Interviewer: The target is UPF0250 protein HMPREF1052_1112, from Pasteurellaceae.

Target sequence: MATEQDFEKLKEVMEFPAKMTFKVAGINREGLAADLVAVVQQYLKGDYTPRETKSSKGTYNSVSIDIVAENFDQVETLYKELAKVDGVKLVI

Starting nanobody sequence: QVQLVESGGGLVQPGGSLRLSCAASRSDLVYLLMGWYRQAPGKERESVASHALAGMTDYADSVKGRFTISRDNAKNTVYLQMNSLKPEDTAVYYCTTKVYGQPGPSWGQGTQVTVSS

Structure prediction before any mutation:
């Protein structure tokens, strides 16, 4: 599948433990950042301080979360699970 | 550093179609995002369409249903199929990409799309 090929390419270049940032673009709604942090915490115990940037018209919010991933399964899982949060448009 | 080569712009009548292409120069990189922005004279640059890993796509409200972004991973090329073009689609269209492990986005030089009778 094209989706699996995308993750296989990323897996080939990552070394662990990996410091990385998930940037999540979504609608500008109450609780978006908190919901995203909750998903991260489900898979990676810790405290996270999301960074938020709104679009110039305020319709969208970009939420950045820094993590340290221990293995690729965590990375792939977070890509998929963050994308399921209500209001999320892209996970980068 | 990655170079982006855009093509496919031009002059088209309202209701017409164009297909934009953007080829990325490096095959050894992982492209987290490939997408299109546009800028009309006197206006802010705005996102048009984006293609992220796992096939995620997003579109500006003004182009939903008319534009389709697609990606050929083997060629590191992103396409923008633009249908039902309107005069307000007139702009310079820029390709952009975000590469894993590199700071900031990379941009193409842009291609002009003009929708006029």
């Amino acid at each position: 599948m094209a989706t699996e090929q995308d993750f296989e390419k990323l897996k080939e270049v990552m070394e662990f433990p990996a410091k990385m940032t998930f940037k999540v673009a979504g609608i500008n709604r109450e609780g978006l950042a908190a919901d995203l942090v909750a998903v991260v915490q489900q898979y990676l115990k810790g405290d996270y301080t999301p960074r938020e940037t709104k679009s110039s018209k305020g319709t969208y919010n970009s939420v950045s979360i820094d993590i340290v991933a221990e293995n690729f399964d965590q990375v792939e899982t977070l890509y998929k699970e963050l994308a399921k949060v209500d209001g999320v448009k892209l996970v980068i | 550093q990655v170079q982006l080569v855009e093509s496919g712009g031009g002059l088209v009548q309202p209701g017409g179609s164009l297909r934009l292409s953007c080829a990325a120069s490096r095959s050894d990189l992982v492209y987290l995002l490939m997408g299109w922005y546009r800028q009309a004279p006197g206006k802010e640059r705005e996102s048009v369409a984006s293609h992220a890993l796992a096939g995620m796509t997003d579109y500006a409200d003004s182009v939903k249903g008319r534009f389709t972004i697609s990606r050929d991973n083997a060629k590191n090329t992103v396409y923008l199929q633009m249908n039902s073009l309107k005069p307000e689609d007139t702009a310079v269209y820029y390709c952009t990409t975000k590469v894993y492990g590199q700071p900031g986005p990379s941009w193409g030089q842009g291609t002009q799309v003009t929708v006029s009778s």

Designer: All the structures and binding effects here are computed, not measured.

Interviewer: Numbering sequentially along each chain, do the binder substitutions A52V and G55S sacrifice binding strength?

Designer: Yes, a great deal of predicted strength is lost. Both sit in CDR2, where A52 only grazes target L90 and V91, and G55 grazes target D6. The candidate has no reliable bound position, so its new contacts are unknown. Valine may be too bulky, or the loop may need glycine's flexibility, but the two effects cannot be separated. The starting design remains the parent sequence.

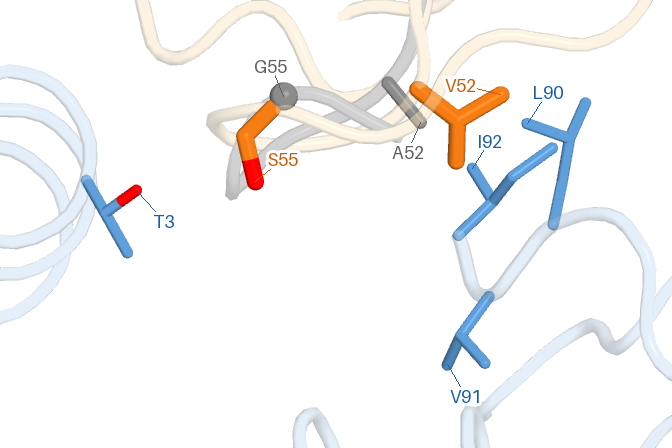
A52V and G55S laid onto the parent's pose near target T3, L90, V91 and I92, with old side chains gray, new ones orange and target residues blue. Dashes in these pictures mark polar contacts in a single prediction; only those that persist from model to model count as bonds in the text.

Interviewer: Determine whether the candidate with V30L and L32V retains, exceeds or falls short of the parent sequence's binding.

Designer: It falls far short in the prediction. In CDR1, V30 lies against target K9, L10 and V13 on a helix, while L32 rests on I92 of a target strand. With one side chain lengthened and the other shortened, no convincing complex emerges. Both remain hydrophobic, which suggests that shape matters at one or both sites.

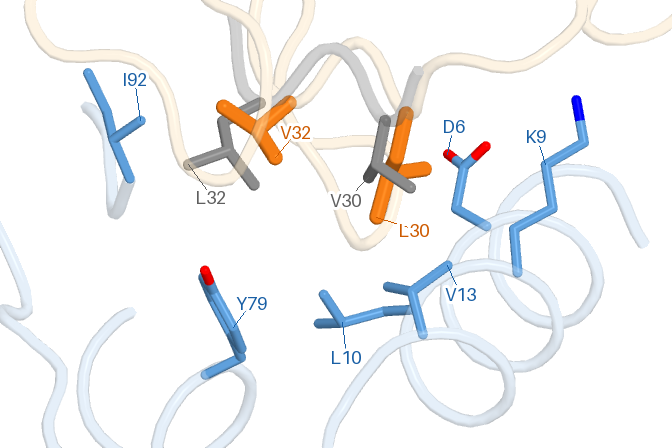
V30L and L32V with target D6, K9, L10, V13, Y79 and I92.

Interviewer: Help me understand the effect of L53N on how well the binder recognises the target.

Designer: Predicted recognition suffers badly. This CDR2 leucine sits against target D6 and Y79, and with asparagine the binder's placement becomes uncertain. Asparagine is similar in size but polar, so it probably makes a poor replacement for a hydrocarbon surface beside the tyrosine ring.

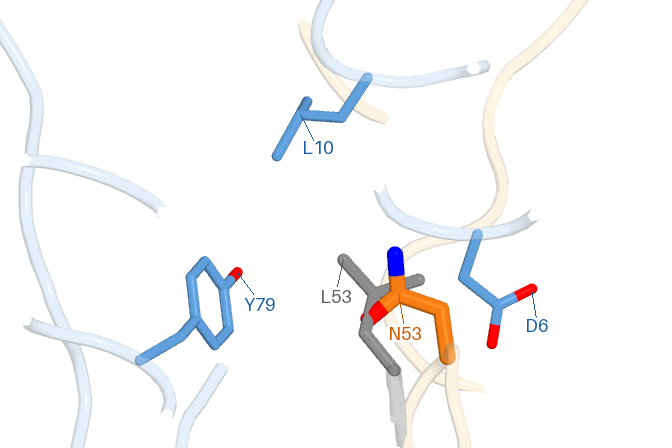
L53N laid onto the parent's pose, with target D6, L10 and Y79.

Interviewer: What does D58M do to the strength of the complex?

Designer: It greatly weakens the modelled complex. D58, in CDR2, lies against target K89 and L90, and the methionine candidate finds no dependable binding arrangement. Although no salt bridge is predicted for the aspartate, its negative charge may be useful beside that lysine, especially with binder K64 also nearby.

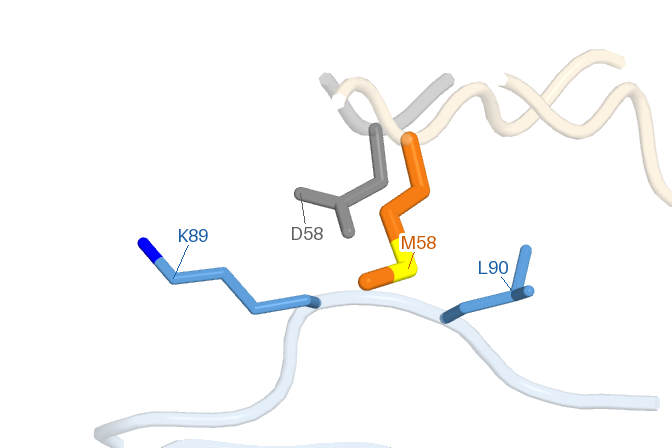
D58M with target K89 and L90.

Interviewer: How's binding affected by D58W?

Designer: Very negatively, by the prediction. The binder shifts, and tryptophan only brushes target Y60, K89 and L90, where aspartate sits snugly against the last two. Binder K64 is no longer close to the like charge of target K89, but any relief is insufficient. With methionine and tryptophan both faring poorly, I infer a preference for a short side chain, a negative charge or both.

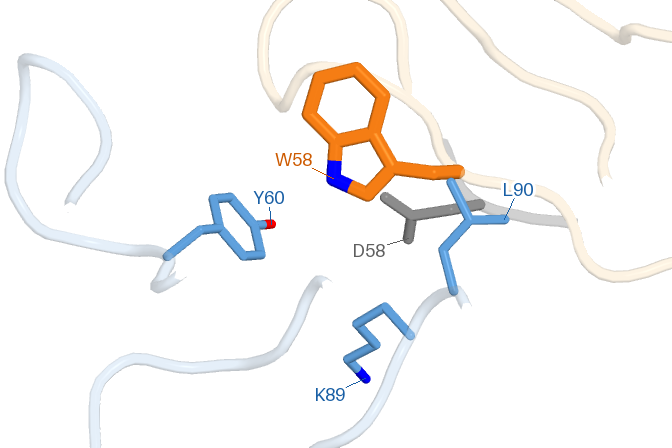
D58W with target Y60, K89 and L90.

Interviewer: Does M56L sacrifice binding strength?

Designer: No, predicted strength is roughly preserved. M56, in CDR2, covers L90 and V91 on the target strand. Leucine keeps both contacts and adds target A83, so either aliphatic side chain seems to suit this hydrophobic patch. The extra contact brings no clear gain, and the parent sequence keeps methionine.

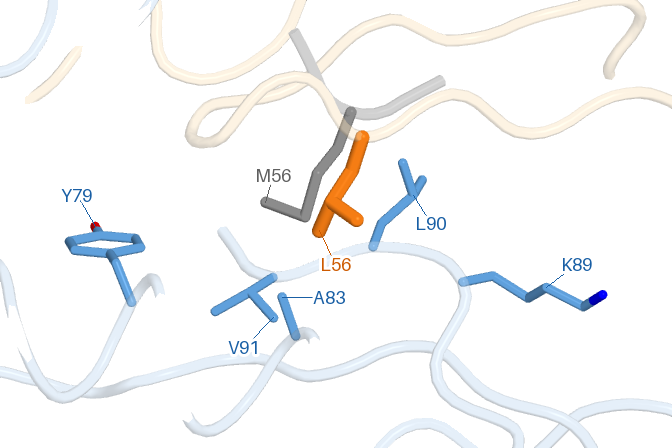
M56L with target Y79, A83, K89, L90 and V91.

Interviewer: Does the L53K candidate retain, exceed or fall short of the parent sequence's binding?

Designer: Its computed binding falls far short. Leucine contacts target D6 and Y79, and lysine might look like a partner for the aspartate, yet the candidate cannot be placed with confidence. Partly burying a charge probably costs more in lost hydration than any pairing with D6 repays.

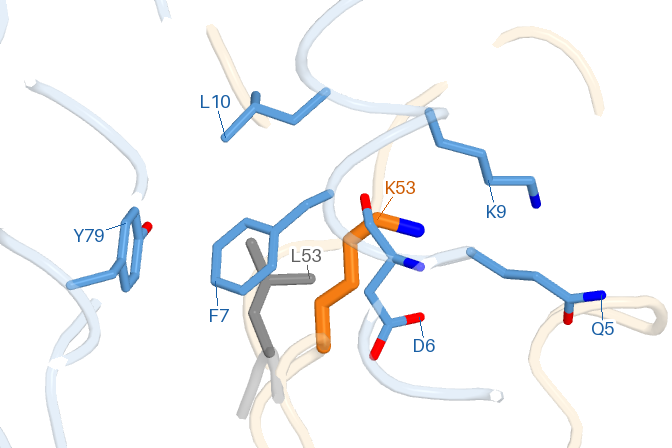
L53K laid onto the parent's pose, with target Q5, D6, F7, K9, L10 and Y79.

Interviewer: I wonder what effect L32F has on recognition of the target.

Designer: Recognition is predicted to suffer greatly. Binder L32 meets target I92, whereas phenylalanine leaves no trustworthy complex to inspect. The ring is hydrophobic too, but it is wider and more rigid, and may not fit the space that leucine occupies.

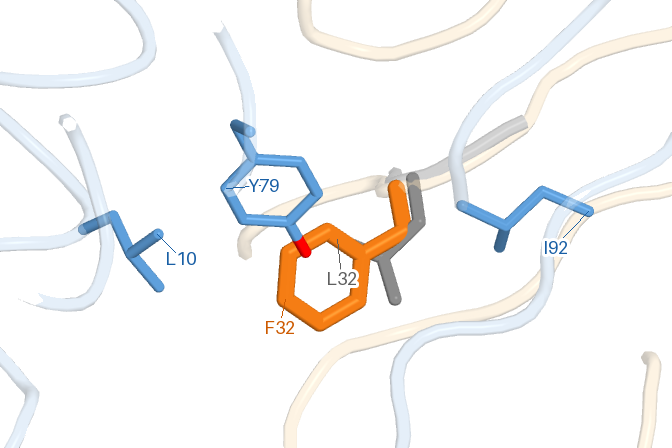
L32F with target L10, Y79 and I92.

Interviewer: What does M56F do to the strength of the complex?

Designer: It weakens the predicted complex, though less severely than L32F does. Phenylalanine settles against target A83 and gives up methionine's contacts with L90 and V91. Leucine reaches A83 without leaving the strand and is tolerated, so the loss of strand contact is the likely cost.

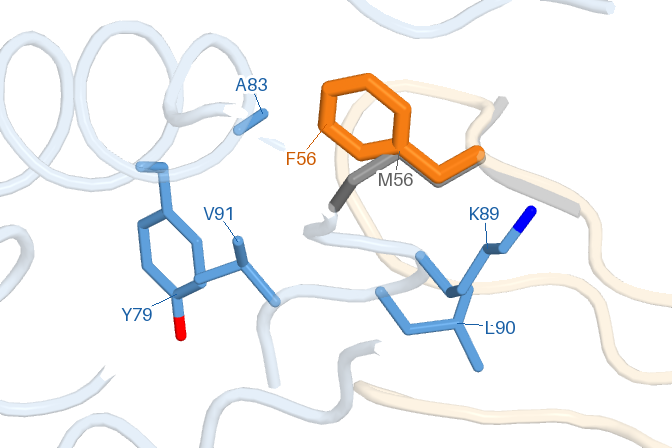
M56F with target Y79, A83, K89, L90 and V91.

Interviewer: How's binding affected by L32A?

Designer: Predicted binding drops sharply, and the bound orientation becomes unclear. Alanine is probably too short to reach target I92 as leucine does. Since both shrinking this residue and enlarging it to phenylalanine are costly, the site appears to need a close match in size and shape.

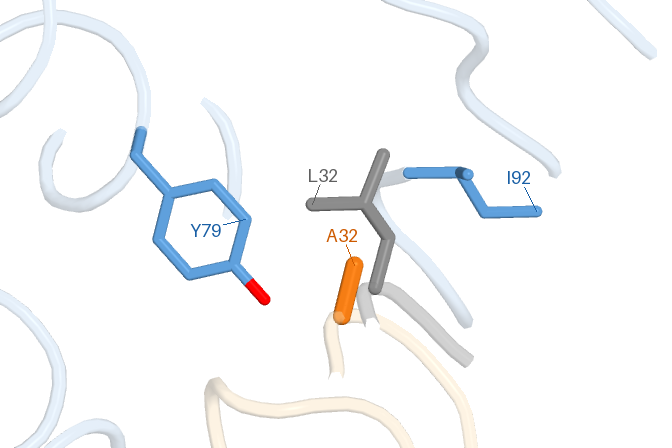
L32A with target Y79 and I92.

Interviewer: Does L53D sacrifice binding strength?

Designer: Yes, the expected loss is large. Leucine's contacts with target D6 and Y79 give way to an unresolved interface. Repulsion from D6 could contribute, but it cannot explain the similar results with asparagine and lysine. The simpler inference is that all three remove a needed hydrophobic surface.

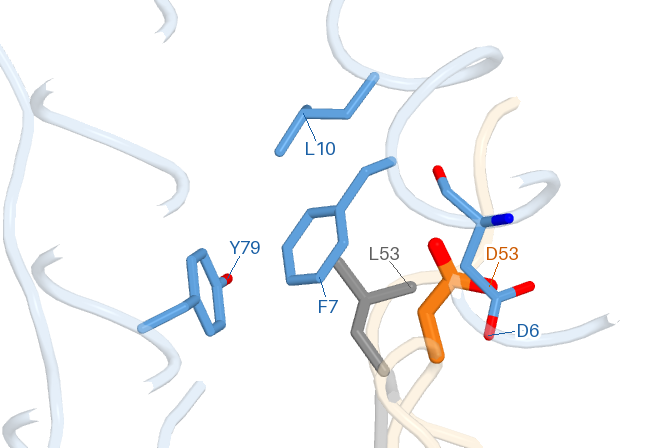
L53D laid onto the parent's pose, with target D6, F7, L10 and Y79.

Interviewer: Determine whether T57S retains, exceeds or falls short of the parent sequence's binding.

Designer: It retains about the same predicted binding. Threonine and serine at this CDR2 position both just skim target K89 and L90, so threonine's extra methyl group seems to contribute little. The substitution is not carried forward.

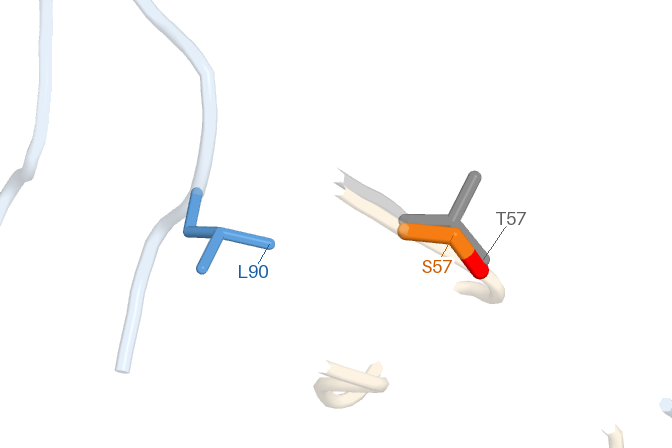
T57S with target L90.

Interviewer: Help me understand how A54L and G55D together affect recognition.

Designer: Predicted recognition improves. In CDR2, A54 contacts only target F7, while leucine reaches T3, F7, Y79 and K80, spanning two helical stretches. Position 55 stays peripheral, with glycine grazing target D6 and aspartate grazing M1, A2 and T3. Leucine's broader packing is a plausible explanation, but neither substitution is tested alone, so the credit belongs to the pair. Both enter the parent sequence, which also shows that glycine is not indispensable at 55.

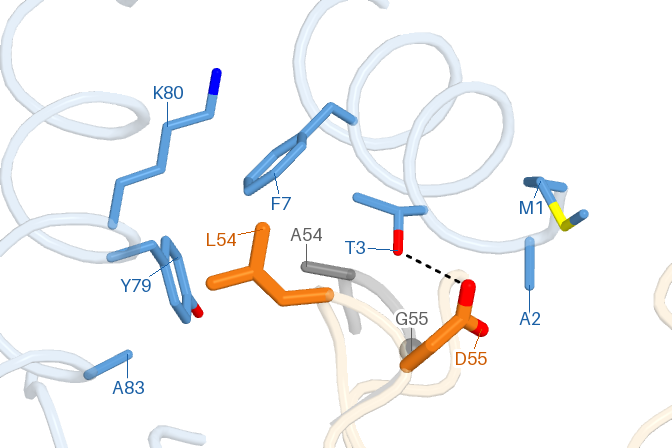
A54L and G55D with target M1, A2, T3, F7, Y79, K80 and A83.

Interviewer: What does K98Y do to the strength of the complex?

Designer: It strengthens the modelled complex. K98, in CDR3, hardly reaches target I92. Tyrosine rests against that isoleucine and forms a hydrogen bond with target K23. A ring tipped with a hydroxyl seems well suited to a spot where a hydrophobic residue adjoins a charged one, and removing a positive charge near K23 may help too. Y98 joins L54 and D55 in the parent sequence.

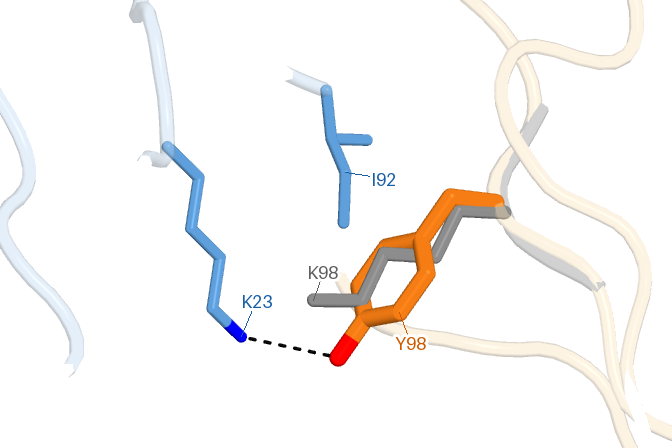
K98Y with target K23 and I92.

Interviewer: How's binding affected by L33V?

Designer: Negatively, and by a wide margin in the prediction. This CDR1 residue contacts target I92 as either leucine or valine, but with valine the binder sits differently. The contact alone does not explain the loss. Perhaps the shorter side chain keeps hold of I92 only at the expense of the fit elsewhere.

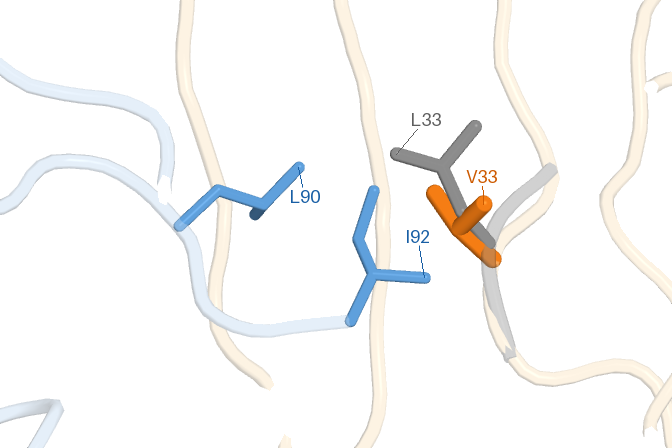
L33V with target L90 and I92.

Interviewer: Do L54F and Y100F together sacrifice binding strength?

Designer: Yes, computed strength falls steeply. In the current parent sequence, L54 contacts target T3, F7 and K80, and phenylalanine keeps those and adds Y79. In CDR3, F100 covers target L10, V13 and M14 just as Y100 does. In the binder framework, E44 gains a hydrogen bond to target S56, while K64 comes close to the like charge of target K89. These mixed changes do not readily explain so large a loss, and neither substitution can be singled out.

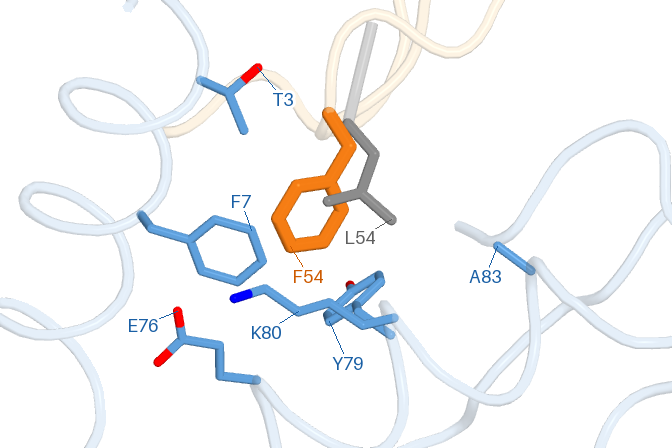
L54F with target T3, F7, E76, Y79, K80 and A83.

Interviewer: Does the L53M candidate retain, exceed or fall short of the parent sequence's binding?

Designer: It is predicted to retain it. Methionine keeps leucine's contacts with target D6 and Y79 and adds F7. Set beside asparagine, lysine and aspartate, this supports the idea that position 53 needs a nonpolar side chain, with some freedom in shape. Without a clear gain, leucine stays.

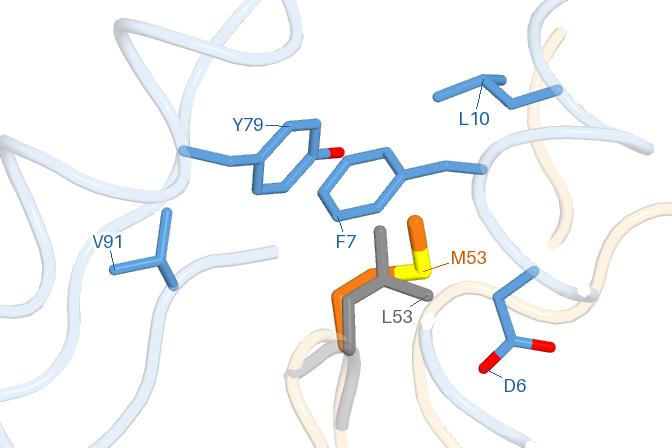
L53M with target D6, F7, L10, Y79 and V91.

Interviewer: I wonder how V30L and Y100L together affect recognition of the target.

Designer: Modelled recognition suffers heavily. Binder L30 keeps valine's contacts with target K9 and L10 but loses V13. Binder L100 keeps target L10 but loses tyrosine's reach to V13 and M14. Uncovering that hydrophobic patch is a likely cause. V30L appears in both this pair and the earlier one with L32V, but never alone, so its own effect is uncertain.

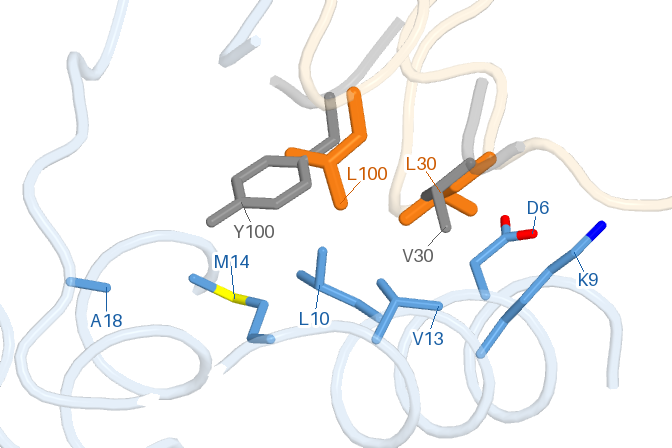
V30L and Y100L with target D6, K9, L10, V13, M14 and A18.

Interviewer: Which design comes out best overall?

Designer: The one carrying A54L, G55D and K98Y. Its predicted binding is far better than the starting design's, and its interface is modelled with confidence.

Final sequence: QVQLVESGGGLVQPGGSLRLSCAASRSDLVYLLMGWYRQAPGKERESVASHALLDMTDYADSVKGRFTISRDNAKNTVYLQMNSLKPEDTAVYYCTTYVYGQPGPSWGQGTQVTVSS

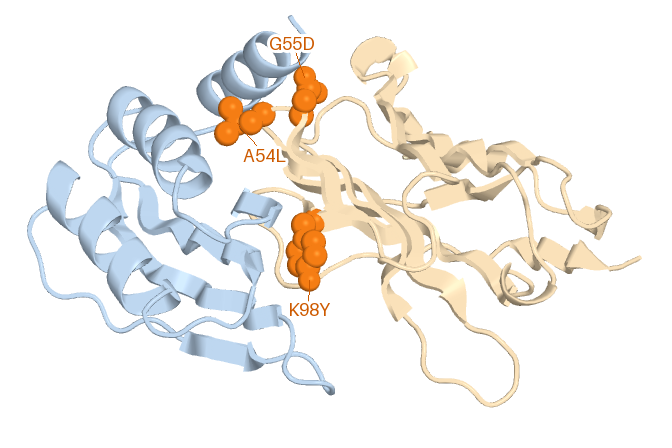
The whole final complex, with the target pale blue, the binder pale orange and the side chains from A54L, G55D and K98Y as orange spheres.

Interviewer: What does this target want from a binder?

Designer: The predictions favor closely fitted hydrophobic side chains over the target's helices and the strand from K89 to I92. Around target I92, they favor leucines at binder positions 32 and 33, plus a tyrosine at 98 that also hydrogen bonds to target K23. Further along the strand, they favor methionine or leucine at binder 56, against target A83 and L90, and aspartate at binder 58, beside target K89.

On the helices, they favor leucine or methionine at binder 53, against target D6 and Y79. Binder L54, introduced together with D55, reaches target T3, F7 and K80. Binder V30 and Y100 between them cover target K9, L10, V13 and M14, though the case for keeping them rests on paired substitutions.

The predictions argue against polar or charged residues at binder 53, a much smaller or larger side chain at 32, valine at 33, phenylalanine at 56 and bulky hydrophobic residues at 58. They also disfavor the pairs A52V with G55S, L54F with Y100F, and V30L with either L32V or Y100L. Extra contacts alone do not ensure better predicted binding, and the favored candidates extend lightly engaged positions while keeping the central hydrophobic residues in place.